The target was a type 1 glutamine amidotransferase from Halobacteriales.

Target sequence: MQGLILATDGLEDSDFSHPYYRLRKAGFDVHVVTPAGEPVTGKHGYEFEADFPFEAHAPEEWTEAYDFAIVPGGDSPEALRPEAPAAADLLRAFDEAGKPIAAICHGLQLLISADVLEGRTVTGYRSLEVDAENAGATWVDEPVVVDDNLVTSRAPEDLPVFMGTFLTEFAGPEAGADWSEPATPPA

Starting minibinder sequence: MSYYEKIMEAIYNDNEEEAKKAVKEFLEQADDEEIEKMIKFLEHFSKYYFDEDQKEIAAELIDMLEAHQ

Predicted starting complex, target first:
């Protein structure tokens, strides 16, 4: 089973690192997608390698090859909106396929861009409350919120419960049975 | 794989021996600025994200890094 992290420069370093290493410890392959497949620098100066550009596959091909998507916060989600519109298209396709999406902090911005929040209960970075409500969501102020295939959290302090909840909901024996097959990398 | 990546993966896997090995290799080529950055990084993760076993490993790595400065 393998997942994606959607990223560009300016991400919150812990929003990337904690999920990345936590998921790999749990036995998942995790691949990093950036606008051109370039390495990224977090807002605190740590560098992260990338595996693919967004243009490597169409959104549907990403959903066939990968089981879940993770969206770190920081400045990265806002930058991805104009720099890589394909990021929102990818998330929309994952949601349409009923596949897990986990977004923390400003990562919610990409879910707003993907237009997948109508009727959903979410959280995120506190300044996004009105934006999420305008996108049709119900906002709650909780460390982690699960709504069907969506897991959302507010800030780096929530990272332990964010990933703990994601793994319990979607990587447990019952959820893992549907996603336990090794995915073929996208062509 | 960067030394940051090797050290982090070792800590998350509770592999103290690999974490110490990675720090020793890092120290063979790191300058003082890189060492200080690594200390701050480990202190930050220990404060917010590491569990108790990972905190213990991180504390030993920080001791190694500080002793080298």
């Amino acid at each position: 089973m393998q997942g994606l992290i959607l990223a560009t420069d300016g991400l919150e370093d812990s929003d990337f690192s904690h999920p990345y290493y936590r998921l790999r410890k749990a036995g998942f392959d995790v691949h990093v997608v950036t606008p051109a497949g370039e390495p990224v620098t977090g807002k605190h100066g740590y560098e992260f390698e990338a595996d693919f550009p967004f243009e490597a596959h169409a959104p549907e091909e990403w959903t066939e090859a990968y089981d879940f998507a993770i969206v770190p916060g920081g400045d990265s989600p806002e930058a991805l909106r104009p720099e890589a519109p394909a990021a929102a298209d990818l998330l929309r396709a994952f949601d349409e396929a009923g596949k897990p999406i986990a977004a923390i902090c400003h990562g919610l911005q990409l879910l707003i861009s993907a237009d997948v929040l109508e009727g959903r209960t979410v959280t995120g970075y506190r300044s996004l409350e009105v934006d999420a409500e305008n996108a049709g969501a119900t906002w709650v102020d909780e460390p982690v919120v699960v709504d069907d295939n969506l897991v959302t959290s507010r800030a780096p302090e929530d990272l332990p419960v964010f990933m703990g909840t994601f793994l319990t909901e979607f990587a447990g024996p019952e959820a893992g049975a549907d996603w336990s097959e090794p995915a073929t990398p996208p062509a | 794989m960067s030394y940051y990546e090797k050290i982090m993966e070792a800590i998350y896997n509770d592999n103290e021996e690999e974490a110490k090995k990675a720090v020793k290799e890092f120290l063979e080529q790191a300058d003082d600025e890189e060492i200080e950055k690594m200390i701050k990084f480990l202190e930050h993760f220990s404060k917010y994200y590491f569990d108790e076993d990972q905190k213990e490993i991180a504390a030993e790595l920080i001791d190694m890094l500080e002793a080298h400065q």

All structures and changes in binding described here were predicted by computation, and none was measured.

The first variant carried E5V, in helix 1 of the binder, where the glutamate only grazed target Y21 and E49. The substitution was predicted to be damaging. The variant could not be placed reliably on the target, and the faint contacts of E5 did not explain why. The starting design remained the running best.

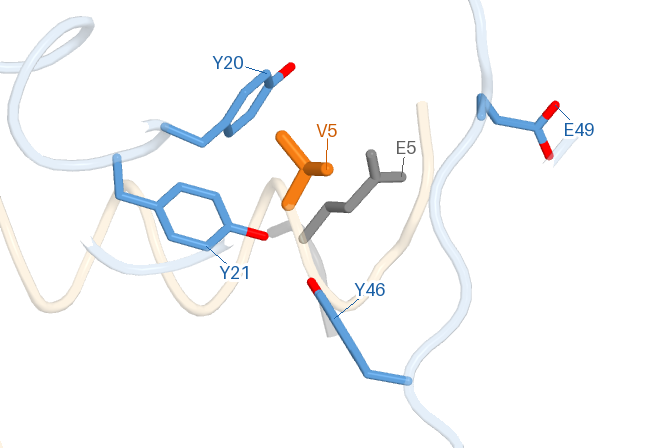
E5V near target Y20, Y21, Y46 and E49, with the old side chain in gray, the new one in orange and target residues in blue. Throughout, dashed lines are the polar contacts of just the one model drawn; the text counts only contacts that most of the models share.

E5I replaced the same glutamate, at the fringe of target Y21 and E49, with isoleucine. This was predicted to be severely damaging, and no dependable binding pose emerged. Simply making the position hydrophobic was apparently not enough to take advantage of the nearby target tyrosine.

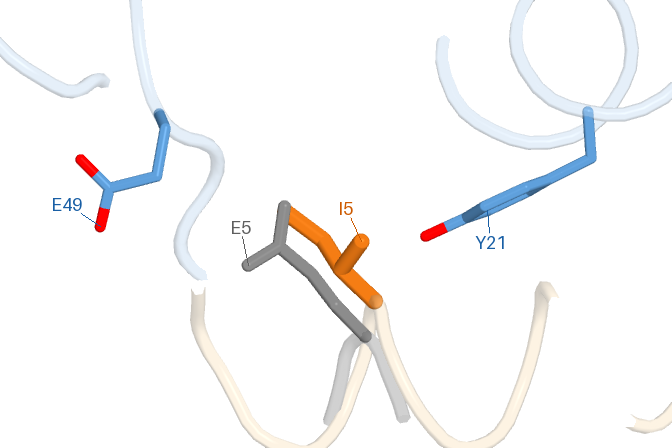
E5I beside target Y21 and E49.

E5D/F45L shortened that lightly engaged glutamate and also changed binder F45, which lay in helix 3 against target S14 and S17. Together the substitutions were predicted to be damaging. The binder's placement became uncertain, and the cost could not be divided between the shorter acid and the loss of the aromatic ring.

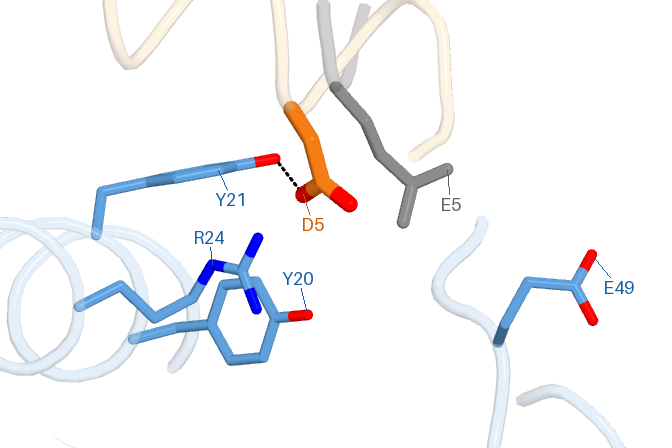
The E5D substitution with target Y20, Y21, R24 and E49.

Farther along helix 3, Y49K exchanged a tyrosine that nestled among target S14, P156, L159 and P160. The prediction was that lysine would be highly damaging, and it gave no trustworthy model of the complex. Prolines and a leucine make a largely nonpolar surface, which probably suited a broad ring better than a thin chain ending in a charge.

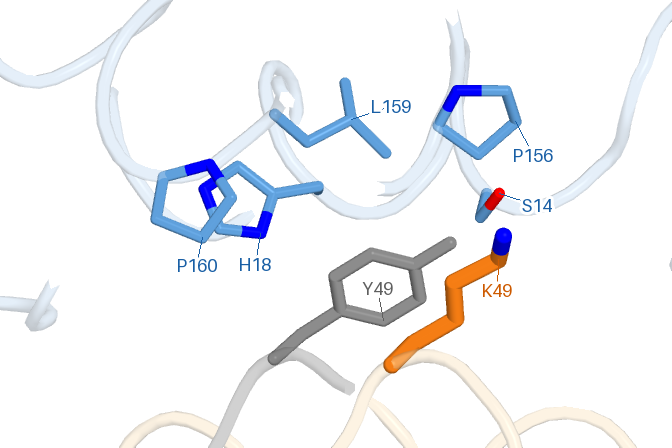
Y49K among target S14, H18, P156, L159 and P160.

Y49R put arginine in place of the same tyrosine, facing target S14 and the patch of P156, L159 and P160. It too was predicted to be very damaging, with the pose left unresolved. Arginine has a flat end that can stack, but that end is charged and strongly hydrated, which likely made it a poor substitute here.

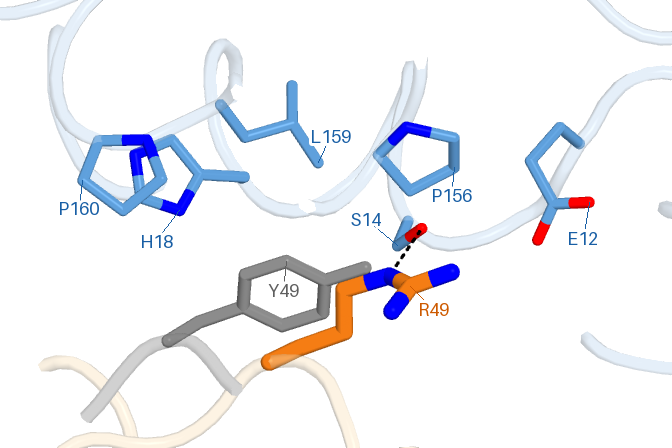
Y49R with target E12, S14, H18, P156, L159 and P160.

In E5I/F41P, isoleucine again replaced the glutamate near target Y21 and E49, while proline replaced a helix 3 phenylalanine that rested on target Y46. The pair was predicted to be tolerated, with no real gain or loss, so the starting design stayed the running best. I5 brushed target Y21 and E47, and P41 kept the contact with Y46. These contacts did not explain why the pair fared so much better than E5I alone, especially as proline usually strains a helix. They did hint that binder position 41 could manage without an aromatic ring.

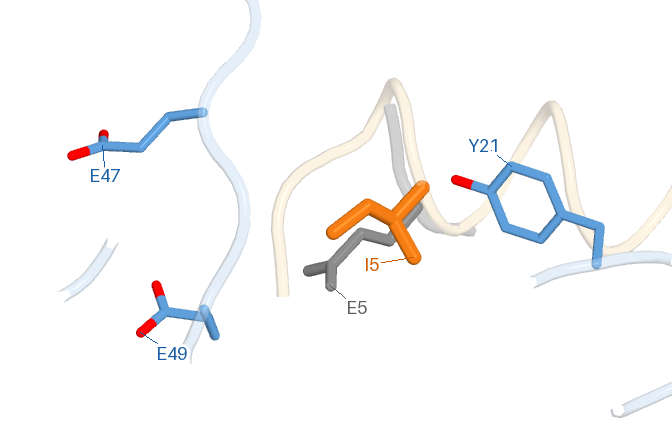
The E5I substitution with target Y21, E47 and E49.

Y4E altered a helix 1 tyrosine that hydrogen-bonded to target S17 and leaned against Y46 and F48. Glutamate was predicted to be damaging, and no convincing pose was found. The tyrosine had offered a ring to two aromatic neighbors as well as a polar partner to the serine. A carboxylate can accept hydrogen bonds, but it presumably could not replace that packing.

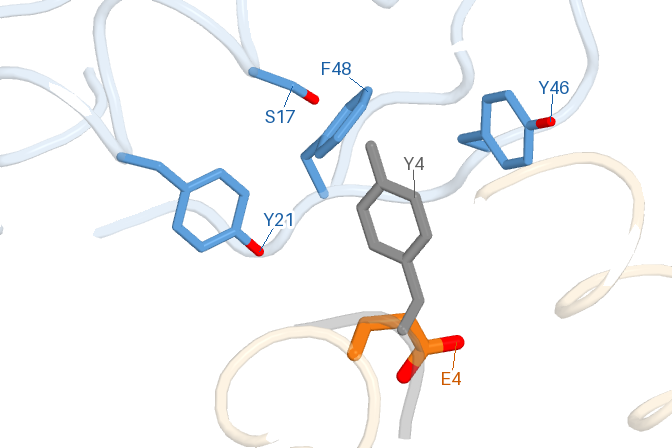
Y4E with target S17, Y21, Y46 and F48.

Y12K changed another helix 1 tyrosine, which hydrogen-bonded to target H18, lay against H18, Y21 and R22, and made a backbone hydrogen bond with K25. The predicted effect was strongly damaging, leaving no reliable arrangement of the two chains. Lysine gave up the ring and brought a positive charge toward target R22 and K25, and either change may have contributed.

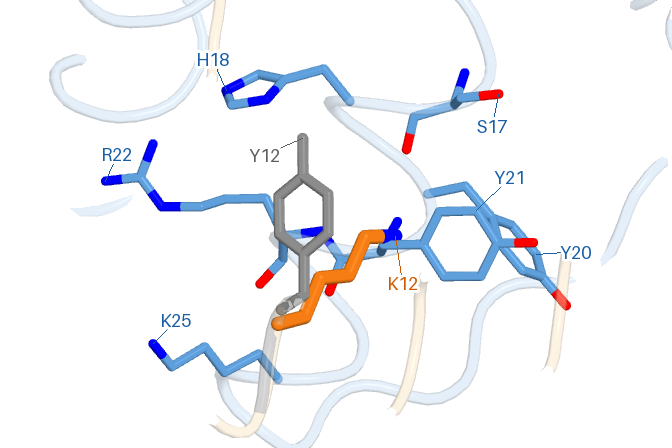
Y12K, laid onto the earlier design's pose, with target S17, H18, Y20, Y21, R22 and K25.

E5H placed histidine at the helix 1 position where glutamate had skimmed target Y21 and E49. This substitution was predicted to be highly advantageous, and the variant became the running best. H5 both hydrogen-bonded to target Y21 and packed against it. An imidazole combines a flat face with polar nitrogens, so it could plausibly engage the tyrosine in a way that neither the acids nor the branched aliphatic residues could.

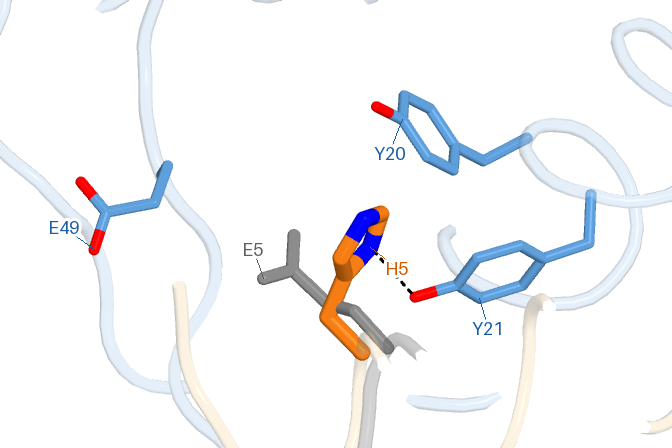
E5H beside target Y20, Y21 and E49.

With H5 carried forward, F45E replaced the helix 3 ring that covered target S14 and S17. It was predicted to be severely damaging. E45 formed hydrogen bonds to both serines, but binder Y12 lost its packing against target H18. New hydrogen bonds need not be a net gain: these probably failed to repay the loss of the ring and the cost of drawing a carboxylate out of water.

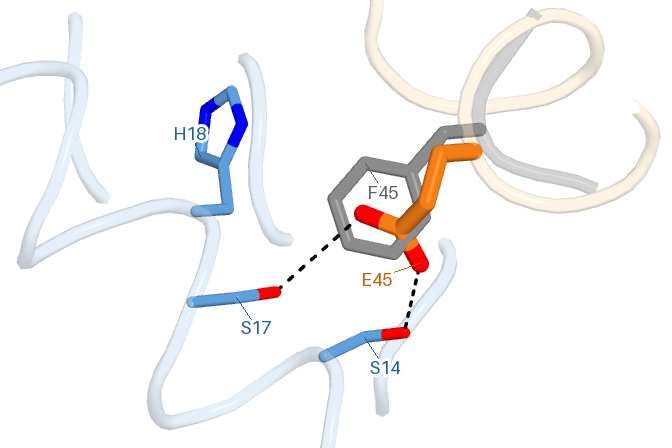
F45E facing target S14, S17 and H18.

The next variant was Y49H. In the running best, this tyrosine contacted target S14, H18, P156, L159 and P160 and hydrogen-bonded to the backbone of P156. Histidine was predicted to be damaging. It retained the packing with S14, H18, P156 and L159, but lost P160 and the hydrogen bond, suggesting that the site rewarded the full reach of tyrosine and its hydroxyl.

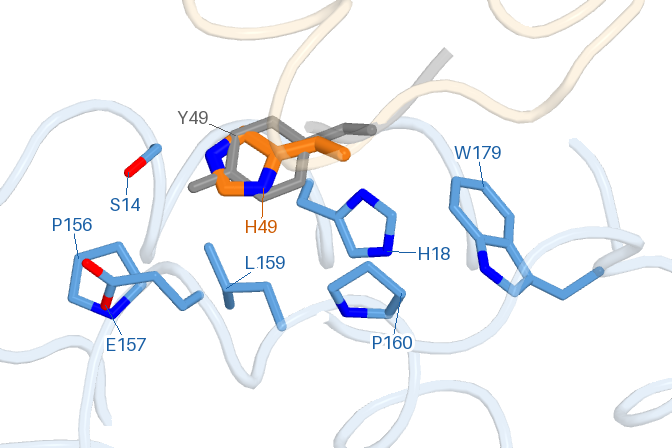
Y49H among target S14, H18, P156, E157, L159, P160 and W179.

Y12S put serine where the tyrosine had hydrogen-bonded to target H18 and K25 and packed among H18, Y21 and R22. A heavily damaging effect was predicted, and the variant had no well-defined pose. Since a small neutral residue fared badly just as lysine had, the missing aromatic side chain was the likeliest common cause.

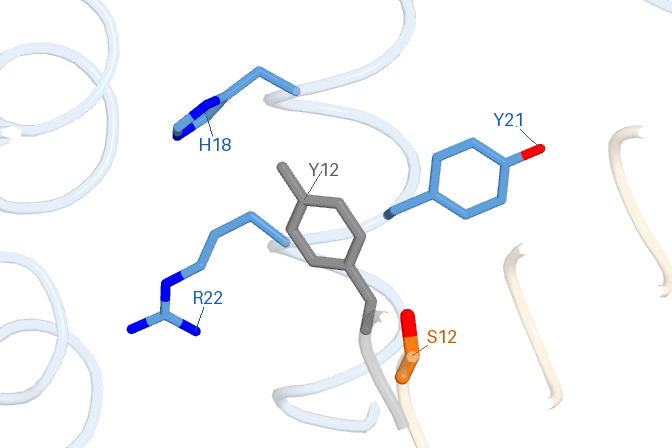
Y12S with target H18, Y21 and R22.

F41L swapped the helix 3 phenylalanine lying on target Y46 for leucine. The substitution was predicted to be advantageous and joined E5H in the running best. L41 rested on the same target tyrosine, so the contacts alone did not account for the gain. Leucine favors helices and may have fitted the space more comfortably while preserving a nonpolar contact.

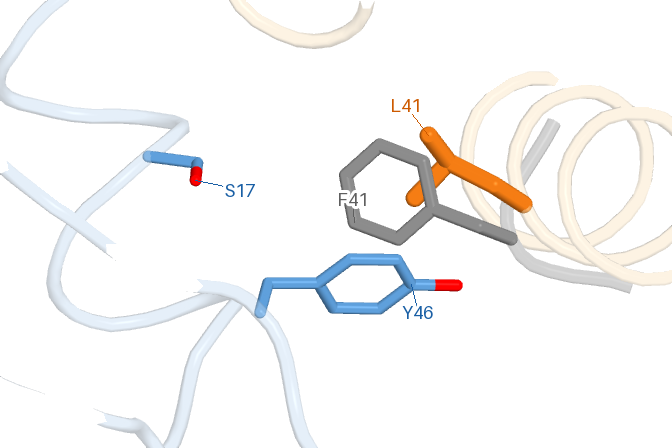
F41L next to target S17 and Y46.

F45E was then tried on the E5H/F41L design, where the phenylalanine still sat against target S14 and S17. Once more it was predicted to be very damaging. This time E45 hardly reached the serines, binder Y4 lost its hydrogen bond to target S17, and binder Y12 and Y49 both lost their packing on target H18. The spread of these losses suggested that F45 helped keep the surrounding tyrosines seated.

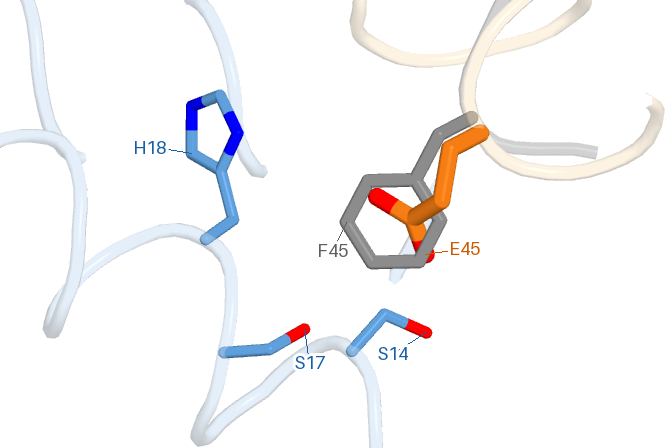
F45E shown with target S14, S17 and H18.

N13M/D51T changed two binder residues, one in helix 1 and one in the loop after helix 3, that each made only glancing contact with target K25. The combination was predicted to be advantageous, and both substitutions entered the running best. M13 lay along target R24 and K25, while T51 met W179. Methionine can pack against the hydrocarbon stems of basic residues, and threonine offers a methyl group to an indole ring. Either or both could have supplied the gain, as neither was tested alone.

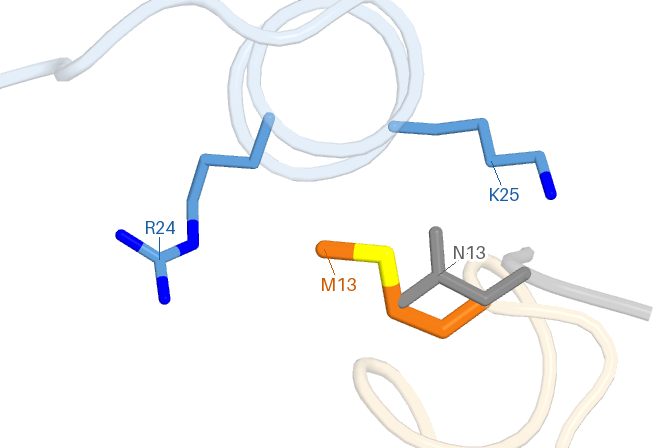
The N13M substitution beside target R24 and K25.

F50D replaced a loop phenylalanine that had no consistent contact with the target. Aspartate there was predicted to be damaging. D50 gained a hydrogen bond to target H18 and a salt bridge with R22, but the binder shifted. In the new pose, binder Y12 made a backbone hydrogen bond with target K25, and binder K37 packed against target G45 and bonded to its backbone. Meanwhile, binder Y4 lost its bond to target S17 and its packing on F48, and binder Y12 lost its bond to target H18. The new interactions seemed to be worth less than those they displaced.

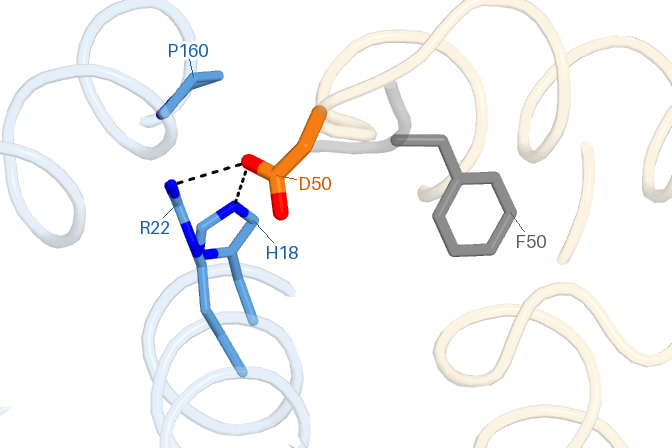
F50D with target H18, R22 and P160, the old binder laid onto the new pose.

F45M offered methionine in place of the ring over target S14 and S17. The change was predicted to be damaging, and M45 kept no lasting contact with the target. Taken with the other substitutions at this position, this implied that hydrophobicity was insufficient and that the broad, rigid shape of phenylalanine mattered.

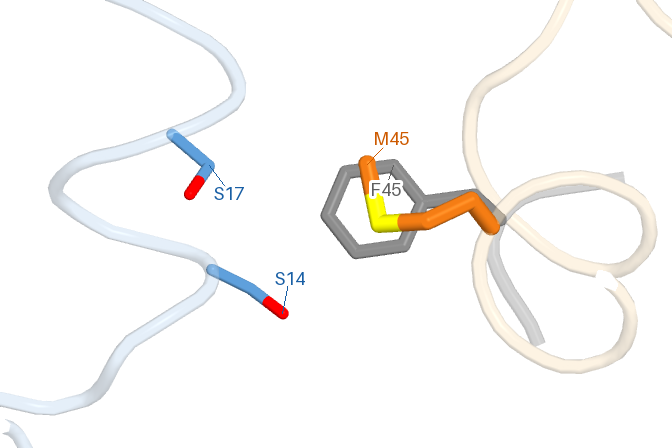
F45M near target S14 and S17.

K37E reversed the charge of a helix 3 lysine that hydrogen-bonded to the backbone of target H44 and lay against Y46. It was predicted to be tolerated, leaving binding about level, and was not carried forward. E37 only skirted target Y46, and binder T51 lost its contact with target W179. Neither the lysine's interactions nor that loop contact therefore appeared essential.

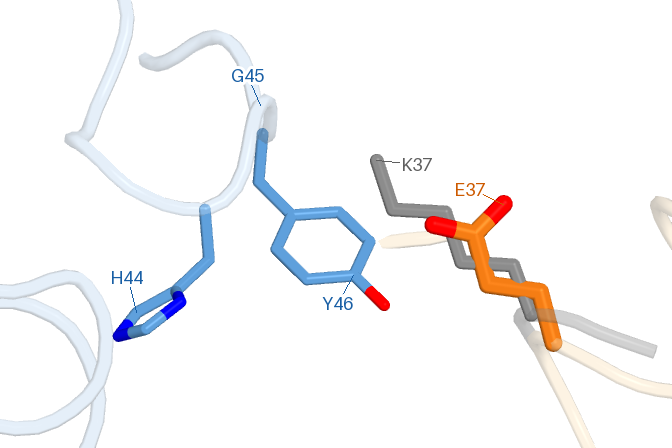
K37E with target H44, G45 and Y46.

The best design overall was E5H/N13M/F41L/D51T. Relative to the start, these substitutions together were predicted to be highly advantageous, and the interface was modelled with confidence.

Final sequence: MSYYHKIMEAIYMDNEEEAKKAVKEFLEQADDEEIEKMIKLLEHFSKYYFTEDQKEIAAELIDMLEAHQ

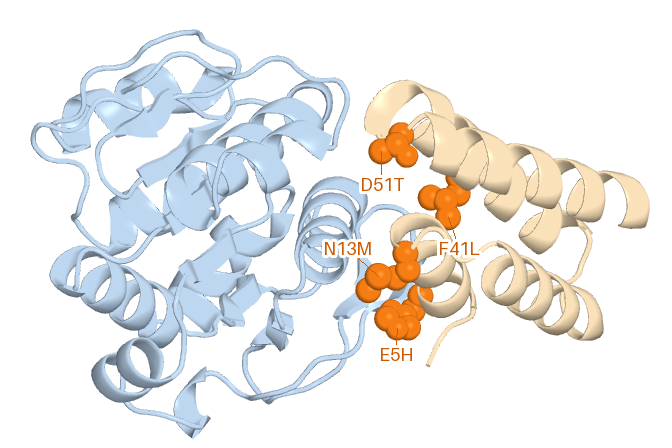
The whole final complex, with the target in pale blue, the binder in pale orange and side chains that differ from the start as orange spheres.

Against this target, the predictions favored an aromatic face spanning binder helices 1 and 3. It rested on Y4 against target S17, Y46 and F48; Y12 against target H18, Y21 and R22; F45 over target S14 and S17; and Y49 on the target patch of P156, L159 and P160. Each of these binder tyrosines combined packing with a hydrogen bond, as did the favored histidine at position 5 against target Y21. Binder M8 and E9 also touched target Y21, and binder E9 and D14 formed salt bridges with target R24 and K25 respectively, though these three positions were never varied.

Around that core, the predictions preferred leucine at binder position 41 and the pairing of methionine at 13 with threonine at 51, while position 37 accepted either charge. They disfavored valine or isoleucine alone at position 5, charged, smaller or more flexible replacements for the four core aromatics, and new polar contacts, such as those of aspartate at 50, that came at the expense of the binder's tyrosines.